Target, the BLUF domain-containing protein of Comamonas odontotermitis (possibly one domain of it): MLPPLHCLLYTSQIAPDLDIHQVGQIVKQARELNAIQGITGMLVFDGERFAQYVEGPAEAISPLATKLAVDARHRHFNPLLKQQLAGERRFASWAMGYSDSDMDALDIEALSSMESGRALEYFCTATTAIDSL
Starting binder, a nanobody numbered sequentially along the chain shown: QVQLQESGGGLVQPGGSLRLSCAASGRIFSNYYMSWFRQAPGKEREFVAVAKKANNIEFYADSVQGRFTVSRDDAKNTVYLQMNSLKPEDTAVYYCAIGRTVGRAEDYEYWGQGTQVTVSS

The predicted pose of the binder on its target:
């Protein structure tokens, strides 16, 4: 049997001294590392806040969660869900998307106050409308 | 308005166990995080473990994963840290903290005064 997968869903705010150019560098590095570690999911940025869902082996997800909690590139790390994945992966790869505040956007502020199950359902539904970058 | 008091620290041999308690007075909203931090001499305060009251989220720093367990007793308004397989590098003052987010120490609103844990043969 394959080892079970784990997942993490969180929100955070971009650090005040981090500019959009540095966000692009973070995304490039994350894409490469996540592919190596078998991490799939999506990071969404709305200009101020991040929301990310990741799934993968527990030995990759657990250290990532700790690194995210103390990462100086964002503040107010708010984990909404961290658990064993019930079923198959929800994402084929790891990607980044931008959420415009227009209609059909992922509302990261609203997401940050949801209960875990609702938060995951909302994230996965809302991100189907977000173009990958 | 919220006061936190840690207890349960002490001197223990390597491989031993201790259970820390953090009793809170006042109202703690269900969506707040109750976290443990520690500070060794000459080092900055570092994250150890967190429990979120509303949805039972727990997670741990890598250095304590598998050895420490956080839990809570809502009737006593208390959070616990069970520390097993203690090592000399776990020697520190342990602090309980409460905040709206998990993050660096600067993100927490309420702190206890700390309890000393010393792991030495």
């Amino acid at each position: 049997m394959l080892p079970p997968l784990h997942c993490l869903l969180y929100t955070s705010q971009i650090a005040p001294d981090l500019d959009i150019h540095q966000v692009g560098q973070i995304v490039k590095q994350a894409r490469e590392l996540n592919a190596i570690q078998g991490i799939t999911g999506m990071l969404v940025f709305d200009g101020e806040r991040f929301a990310q869902y990741v799934e993968g082996p527990a030995e990759a997800i657990s250290p990532l969660a700790t690194k995210l909690a103390v990462d100086a590139r964002h503040r107010h790390f708010n984990p909404l869900l961290k658990q064993q994945l019930a079923g198959e992966r929800r994402f084929a790869s790891w990607a980044m998307g931008y959420s415009d505040s227009d209609m059909d956007a992922l509302d990261i502020e609203a997401l940050s106050s949801m209960e875990s199950g609702r938060a995951l359902e909302y994230f996965c539904t809302a991100t189907t409308a977000i173009d990958s970058l | 308005q919220v006061q936190l008091q840690e207890s349960g620290g002490g001197l223990v041999q390597p491989g031993g166990s201790l259970r820390l308690s953090c009793a809170a007075s006042g109202r703690i909203f269900s969506n707040y995080y109750m976290s443990w931090f520690r500070q060794a001499p000459g080092k900055e305060r570092e994250f150890v473990a967190v429990a979120k009251k509303a949805n039972n989220i727990e997670f741990y720093a890598d250095s304590v994963q598998g050895r420490f367990t956080v839990s809570r007793d809502d009737a006593k308004n208390t959070v616990y840290l069970q520390m097993n397989s203690l090592k000399p590098e776990d020697t520190a003052v342990y602090y309980c903290a409460i905040g709206r987010t998990v993050g660096r120490a600067e993100d927490y609103e309420y702190w206890g005064q700390g309890t000393q844990v010393t792991v030495s043969s």

BLUF domains are flavin-binding modules that sense blue light. The nanobody was docked against a patch built from a strand (Asn78 to Lys82), the loop before it (Asp71 to Phe77, including Arg75 and His76), and helical residues Pro63, Ala65, Thr66, Ala69, Val70 and Ser116. Much of this patch is nonpolar, but Arg75 and Lys82 add positive charge, and Asn78 and Ser116 are polar.

In the starting model, the binder's CDR1 residue Tyr33 and its CDR2 residues Asn55, Ile57 and Phe59 met the strand and helix. Framework residues Tyr60 and Asp62 sat beside them, at Thr66 and Pro63 of the target. CDR3 covered the loop: Thr101 lay against His76, and Val102 paired backbone to backbone with Phe77. The structures and the binding effects described here were all computed; none was measured.

Each mutant below was built on the running best and compared with it.

## Phe59→Trp

Phe59 of the binder lies in CDR2. In the starting design its ring rested on Ala65, Ala69, Phe77 and Lys82 of the target, bridging helix and strand. The mutation replaced it with the larger, two-ringed tryptophan.

The mutation was predicted to weaken binding, and the starting design remained the running best. With Trp59 the modelling did not settle on a reliable placement of the binder, so no new contacts can be described. The bulk of the larger aromatic group may have been hard to fit between helix and strand.

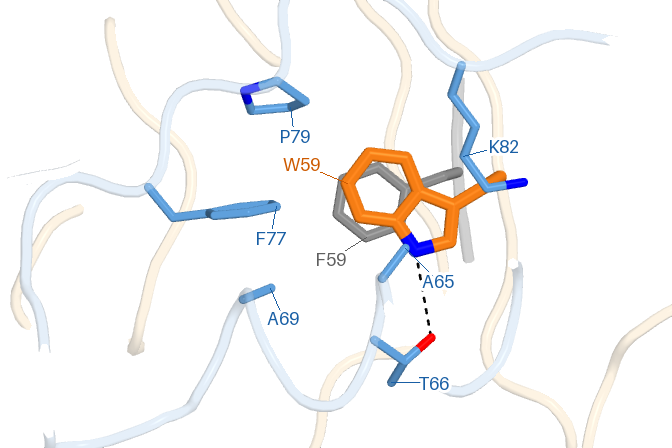
The Phe59→Trp mutation near Ala65, Ala69, Phe77 and Lys82 of the target, with the old side chain in gray, the new one in orange and target residues in blue. These views use one predicted model apiece and draw its polar contacts as dashes; only those that persist from model to model count as bonds in the text.

## Phe59→Ile

The same position was changed again, still from the starting design. Here the aromatic ring of Phe59, with its contacts to Ala65, Ala69, Phe77 and Lys82, gave way to the smaller, branched, purely aliphatic isoleucine.

This mutation was predicted to be advantageous, and the mutant became the running best. Ile59 kept Ala65, Phe77 and Lys82, gave up Ala69 and gained Pro79. Elsewhere, the binder's Asp62 lost its contact with Pro63. A compact nonpolar side chain probably suited this mostly nonpolar spot better than a flat ring did.

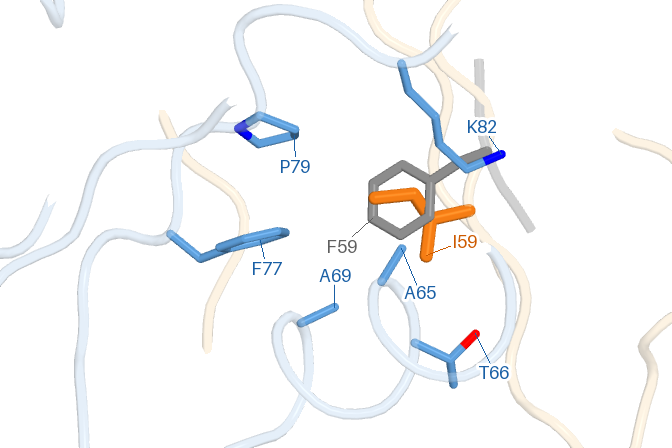
The Phe59→Ile mutation beside Ala65, Phe77, Pro79 and Lys82 of the target.

## Tyr33→Phe

Tyr33, in CDR1, faced the target's strand. Its side chain hydrogen-bonded to Asn78 and to the backbone of Pro79, and its ring lay against Pro79. The mutation removed only the hydroxyl group, and with it the means of making those hydrogen bonds.

The predicted effect was positive, and Phe33 was carried forward. It retained the contact with Pro79. The backbone of the binder's Glu58 gained a hydrogen bond to Lys82, while a salt bridge between the binder's Asp107 and the target's Arg75 disappeared. One possible reading is that burying the hydroxyl had cost more than its hydrogen bonds returned.

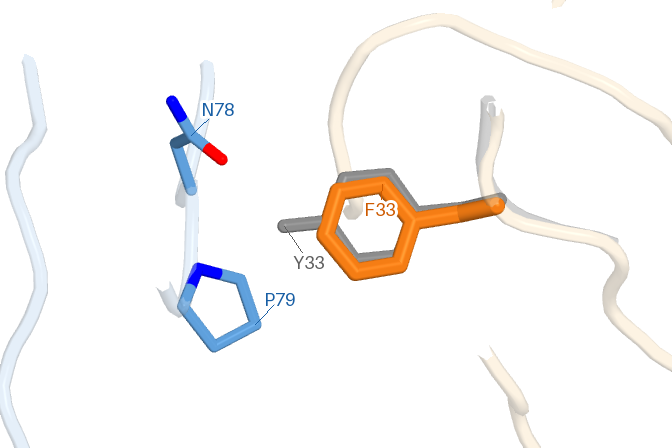
The Tyr33→Phe mutation facing Asn78 and Pro79 of the target.

## Thr101→Ile

Thr101 sits in CDR3, where it touched His76 in the target's loop. Isoleucine has a similar branched shape but is larger and lacks the hydroxyl group.

The modelled interface deteriorated sharply, and the mutation was dropped. Ile101 still touched His76, although the hydrogen bond from the Glu58 backbone to Lys82 was lost. The small local change in contacts does not account for so large an effect; the loss of a polar group beside a polar histidine may have contributed.

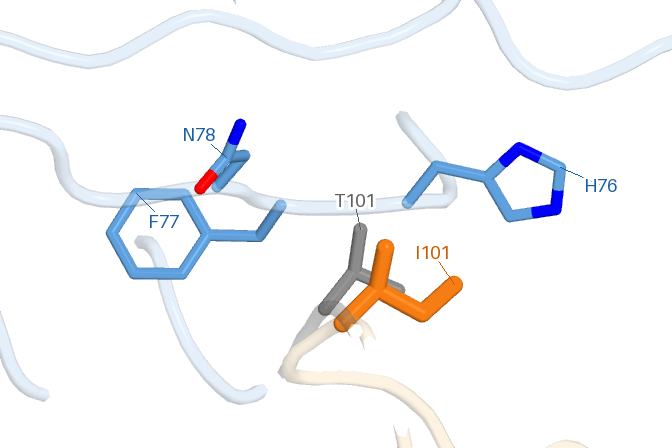
The Thr101→Ile mutation next to His76, Phe77 and Asn78 of the target.

## Arg104→Phe

Arg104, also in CDR3, made only marginal contact with Ala72 of the target. The mutation exchanged a long, positively charged side chain for an aromatic, uncharged one.

The mutation was predicted to be tolerated, with binding about the same as before, and the running best was left unchanged. Phe104 reached Val70, Ala72 and Arg75, and the salt bridge between the binder's Asp107 and Arg75 returned. Yet these additional contacts brought no predicted gain, and the model does not show what offset them.

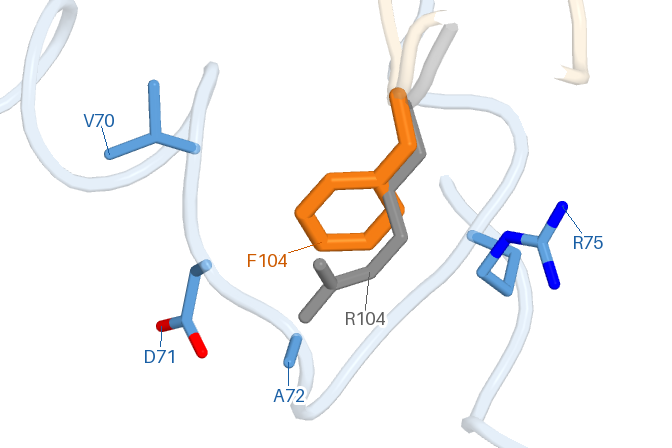
The Arg104→Phe mutation near Val70, Ala72 and Arg75 of the target.

## Ile57→Tyr

Ile57 of CDR2 lay along the target's strand, touching Pro79, Leu80, Leu81 and Lys82. Tyrosine brought a larger aromatic side chain ending in a polar hydroxyl.

The mutation was predicted to be severely damaging, and Ile57 was kept. No dependable placement of this mutant emerged, so its contacts are unknown. The likely difficulty is size, since a bulky ring had to take the place of a compact aliphatic group already in close contact with the strand.

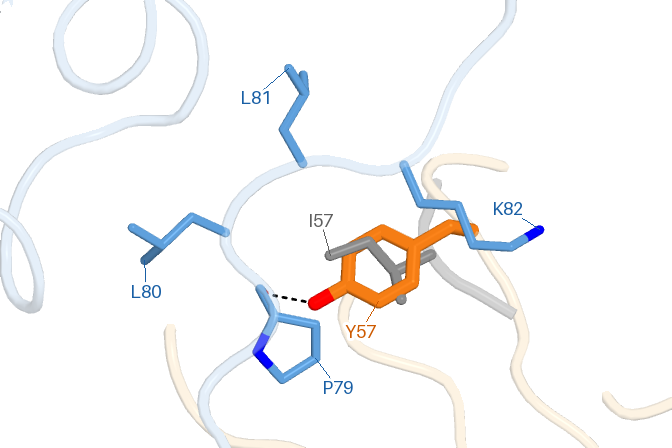
The Ile57→Tyr mutation over Pro79, Leu80, Leu81 and Lys82 of the target.

## Val102→Phe

Val102, in CDR3, held the target in two ways: its backbone paired with that of Phe77, and its small side chain rested on Phe77 and Pro79. Phenylalanine kept the nonpolar character but added considerable bulk.

This change was predicted to destabilize the complex greatly, so valine stayed. Phe102 touched Ala69 and Phe77 but lost Pro79 and the backbone pairing. The hydrogen bond from the Glu58 backbone to Lys82 went too, while the binder's Lys52 gained one to Asn78 and Asn55 came to rest on Leu80. The larger ring probably could not be accommodated without shifting the loop away from its pairing.

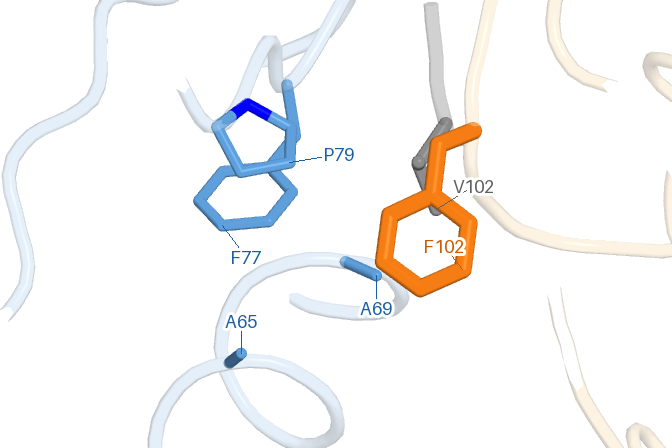
The Val102→Phe mutation around Ala69, Phe77 and Pro79 of the target.

## Asp107→Ile

Asp107, late in CDR3, had only slight contact with His76 in the running best, though Arg75 was nearby. The mutation traded its negative charge for a nonpolar side chain.

The predicted effect was strongly negative, and aspartate was retained. The modelling gave no trustworthy pose for Ile107. Because the old residue made so little contact, contacts alone do not explain the size of the loss; removing a negative charge close to a positively charged arginine is a plausible cause.

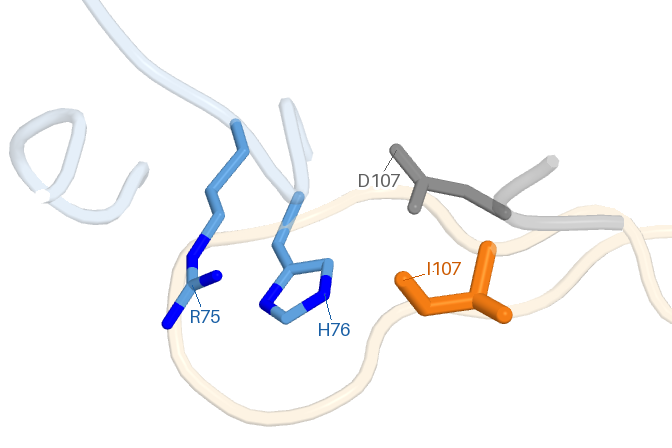
The Asp107→Ile mutation near Arg75 and His76 of the target, with the mutant laid onto the earlier design's pose.

## Ile59→Val

This mutant returned to position 59, where the isoleucine carried forward now touched Ala65, Phe77 and Pro79. Valine is also branched and nonpolar, but one carbon shorter.

Binding was predicted to weaken greatly, and Ile59 was kept. Val59 touched only Ala65, having lost both Phe77 and Pro79. The shorter side chain probably left part of the space between helix and strand unfilled.

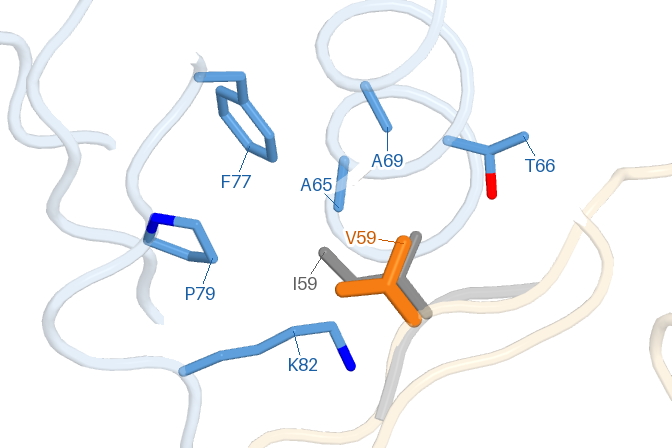
The Ile59→Val mutation among Ala65, Phe77 and Pro79 of the target.

## Ile59→Leu

Leucine has the same number of carbons as isoleucine but branches farther from the backbone. The mutation therefore tested shape rather than size against Ala65, Phe77 and Pro79.

The mutant was predicted to bind less well than the running best, and it was not adopted. Leu59 touched Lys82 alone, and the Glu58 backbone lost its hydrogen bond to the same lysine. Equal bulk was apparently not enough; the position of the branch seems to have mattered as well.

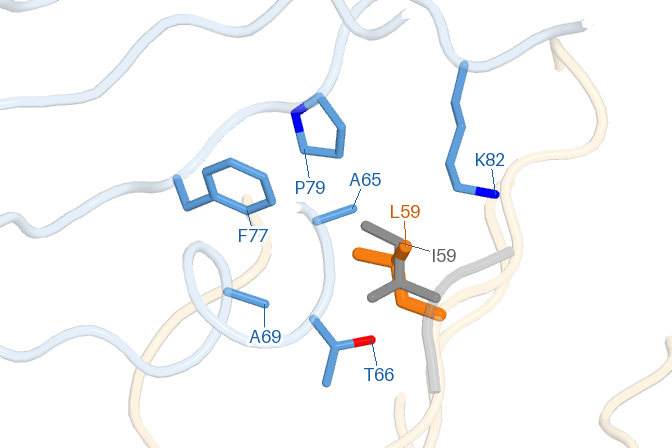
The Ile59→Leu mutation near Ala65, Phe77, Pro79 and Lys82 of the target.

## Asp107→Glu

Position 107 was revisited with its negative charge preserved. Asp107 only grazed His76, and glutamate carries the same acidic group on a side chain one carbon longer.

This mutation was predicted to stabilize the complex by a large margin, and Glu107 became part of the running best. Its side chain lay against Arg75 and hydrogen-bonded to the backbone of His76. The binder's Arg104 also gained contact with Val70, while Ile57 lost Leu80. The extra length probably let the acid reach a positively charged part of the loop that aspartate had met only weakly.

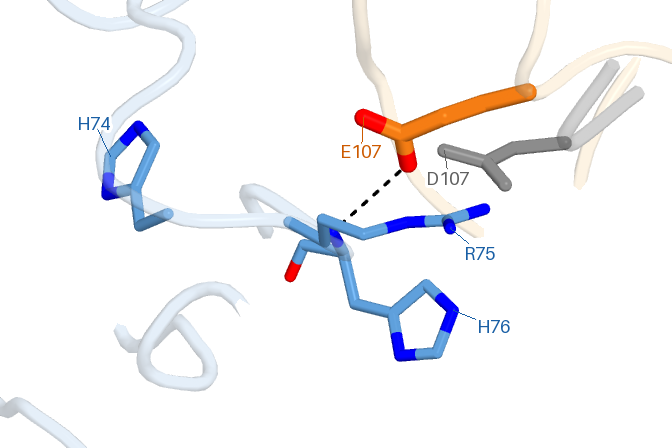
The Asp107→Glu mutation beside His74, Arg75 and His76 of the target.

## Thr101→Pro

Thr101 still rested on His76. Proline removed the hydroxyl group and put a rigid, nonpolar ring in its place.

The mutation was predicted to be highly damaging, and threonine remained. Pro101 actually touched more of the target: His76, Phe77 and Asn78. Lys52 gained a hydrogen bond to the backbone of Pro79, and Ile57 regained Leu80, but Asn55 lost its hydrogen bond to the Leu80 backbone and Val102 lost Ala69. This exchange of contacts does not clearly explain the outcome, though the lost polarity is a feature shared with Ile101.

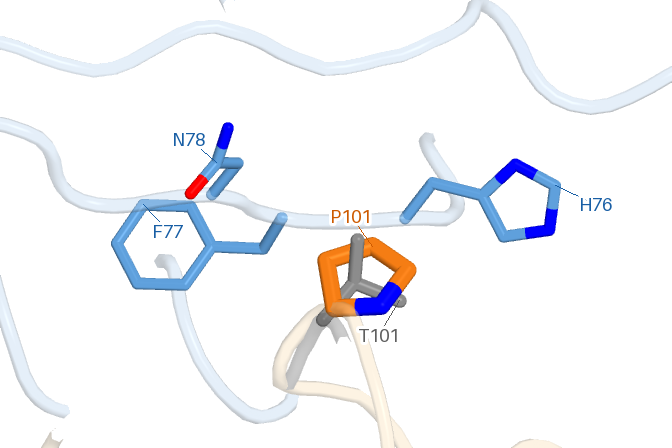
The Thr101→Pro mutation against His76, Phe77 and Asn78 of the target.

## Phe29→Ser

Phe29 lies in CDR1 but made no lasting contact with the target. Serine is much smaller and polar.

Predicted binding was essentially unchanged, and the running best stayed as it was. Ser29 made no lasting contact either, which fits a position outside the modelled interface.

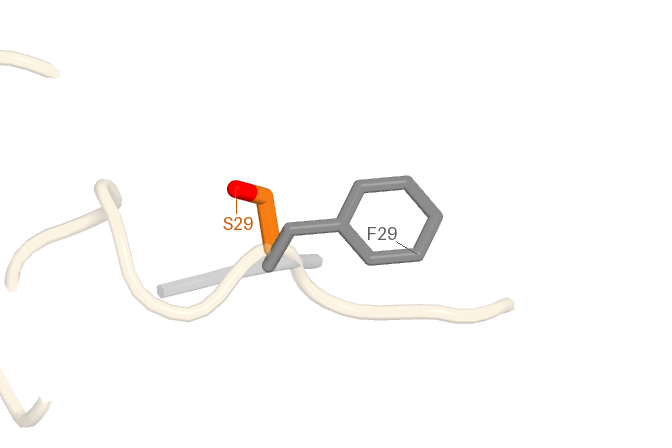
The Phe29→Ser mutation, with no target residue close enough to be drawn.

## Thr101→Met

A third replacement at position 101 put a long, flexible, nonpolar side chain where Thr101 had touched His76.

The modelled interface again worsened by a large margin, and Thr101 was kept. Met101 held on to His76 and added Asn78, so a lack of contact cannot be the explanation. Like isoleucine and proline, methionine lacks threonine's hydroxyl group, and a small polar side chain may simply suit this spot better.

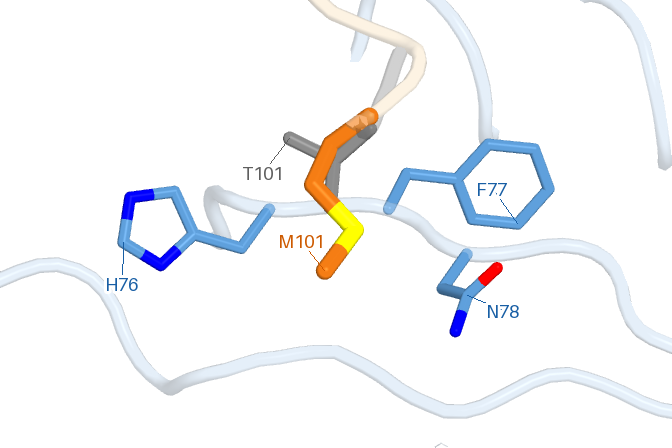
The Thr101→Met mutation near His76, Phe77 and Asn78 of the target.

## Glu107→Tyr

By this stage Glu107 lay against Arg75 and hydrogen-bonded to the backbone of His76. Tyrosine kept some polarity but replaced the negative charge with a large aromatic ring.

The predicted effect was heavily negative, and glutamate was retained. No reliable pose was obtained for Tyr107. As with Ile107, the loss of the acid beside Arg75 is the simplest explanation.

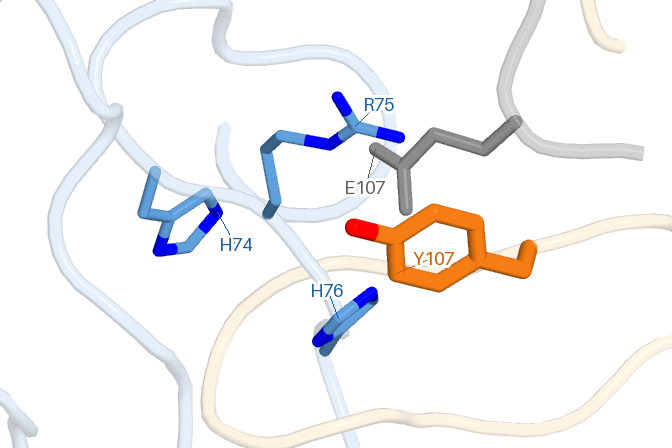
The Glu107→Tyr mutation near His74, Arg75 and His76 of the target, with the mutant laid onto the earlier design's pose.

## Ile57→His

Ile57 now touched Pro79, Leu81 and Lys82. Histidine offered a polar ring, able to form hydrogen bonds that isoleucine cannot.

Even so, the mutation was predicted to weaken binding severely, and isoleucine stayed. His57 did form hydrogen bonds, to the backbones of Leu80 and Lys82 and to Ser116, and it touched Leu81. In turn, Asn55 lost its hydrogen bond to the Leu80 backbone. The new bonds probably did not repay the cost of placing a polar ring where a nonpolar side chain had fitted.

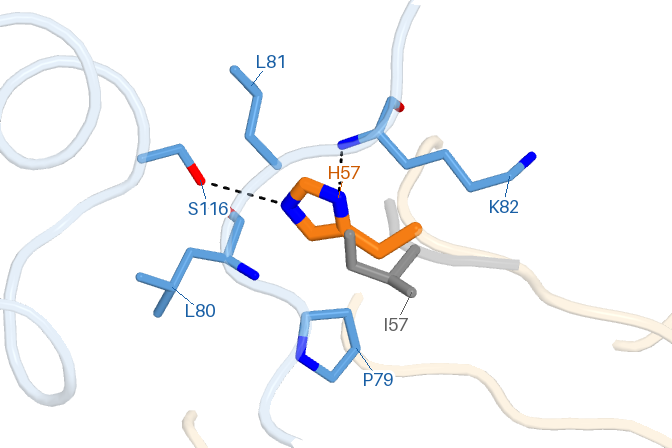
The Ile57→His mutation beside Leu80, Leu81, Lys82 and Ser116 of the target.

## Val102→Leu

Val102 rested on Ala69, Phe77 and Pro79, with its backbone still paired to that of Phe77. Leucine was a milder enlargement than phenylalanine had been.

The mutant was nevertheless predicted to bind far less well, and Val102 was kept. Leu102 preserved the backbone pairing and the contacts with Phe77 and Pro79 but lost Ala69. Around it, Ile59 lost Phe77 and Arg104 lost Val70. Even one additional carbon seems to have been too much for this closely packed spot.

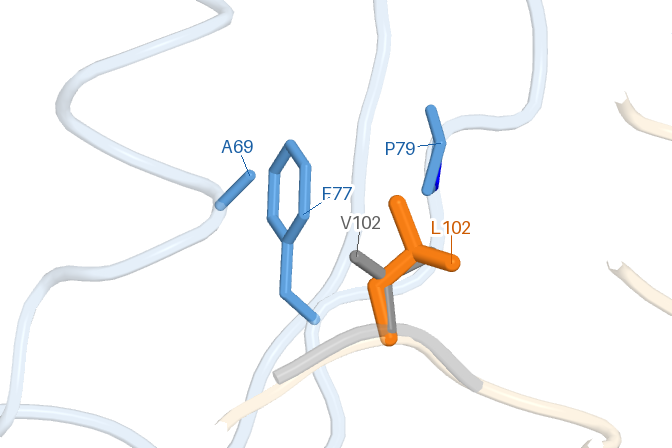
The Val102→Leu mutation among Ala69, Phe77 and Pro79 of the target.

## The resulting design

The overall best design was the mutant that introduced Glu107. It differed from the starting nanobody by Phe59→Ile, Tyr33→Phe and Asp107→Glu, and it was predicted to bind far better, with a confidently modelled interface.

Final binder: QVQLQESGGGLVQPGGSLRLSCAASGRIFSNYFMSWFRQAPGKEREFVAVAKKANNIEIYADSVQGRFTVSRDDAKNTVYLQMNSLKPEDTAVYYCAIGRTVGRAEEYEYWGQGTQVTVSS

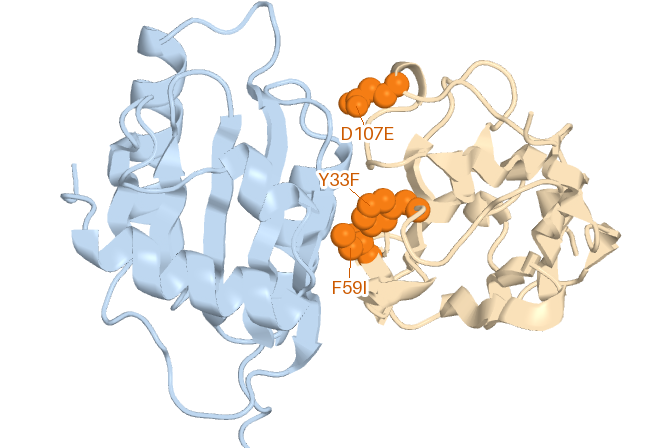
The whole final complex, with the target in pale blue, the binder in pale orange and the side chains that differ from the start as orange spheres.

## What this target wants from a binder

The predictions favored a nonpolar CDR2 against the strand and helix. Position 59 did best with isoleucine: the aromatic residues, the shorter valine and the differently branched leucine were all ranked lower. Position 57 also favored isoleucine over tyrosine and histidine, even though histidine gained hydrogen bonds. At position 33, phenylalanine against Pro79 was preferred to tyrosine.

In CDR3, the predictions favored a small valine at position 102, beside Ala69, Phe77 and Pro79, and disfavored larger nonpolar residues. Threonine at position 101 outranked isoleucine, proline and methionine, for reasons the contacts leave uncertain. Position 107 called for an acid near Arg75 and His76, with glutamate's longer reach strongly preferred to aspartate, and isoleucine and tyrosine both disfavored. Positions 29 and 104 appeared more permissive, though each was tested with only one replacement.

More broadly, the predictions favored close fit and matching charge over the sheer number of contacts. Several mutants gained contacts or hydrogen bonds and were still predicted to bind less well.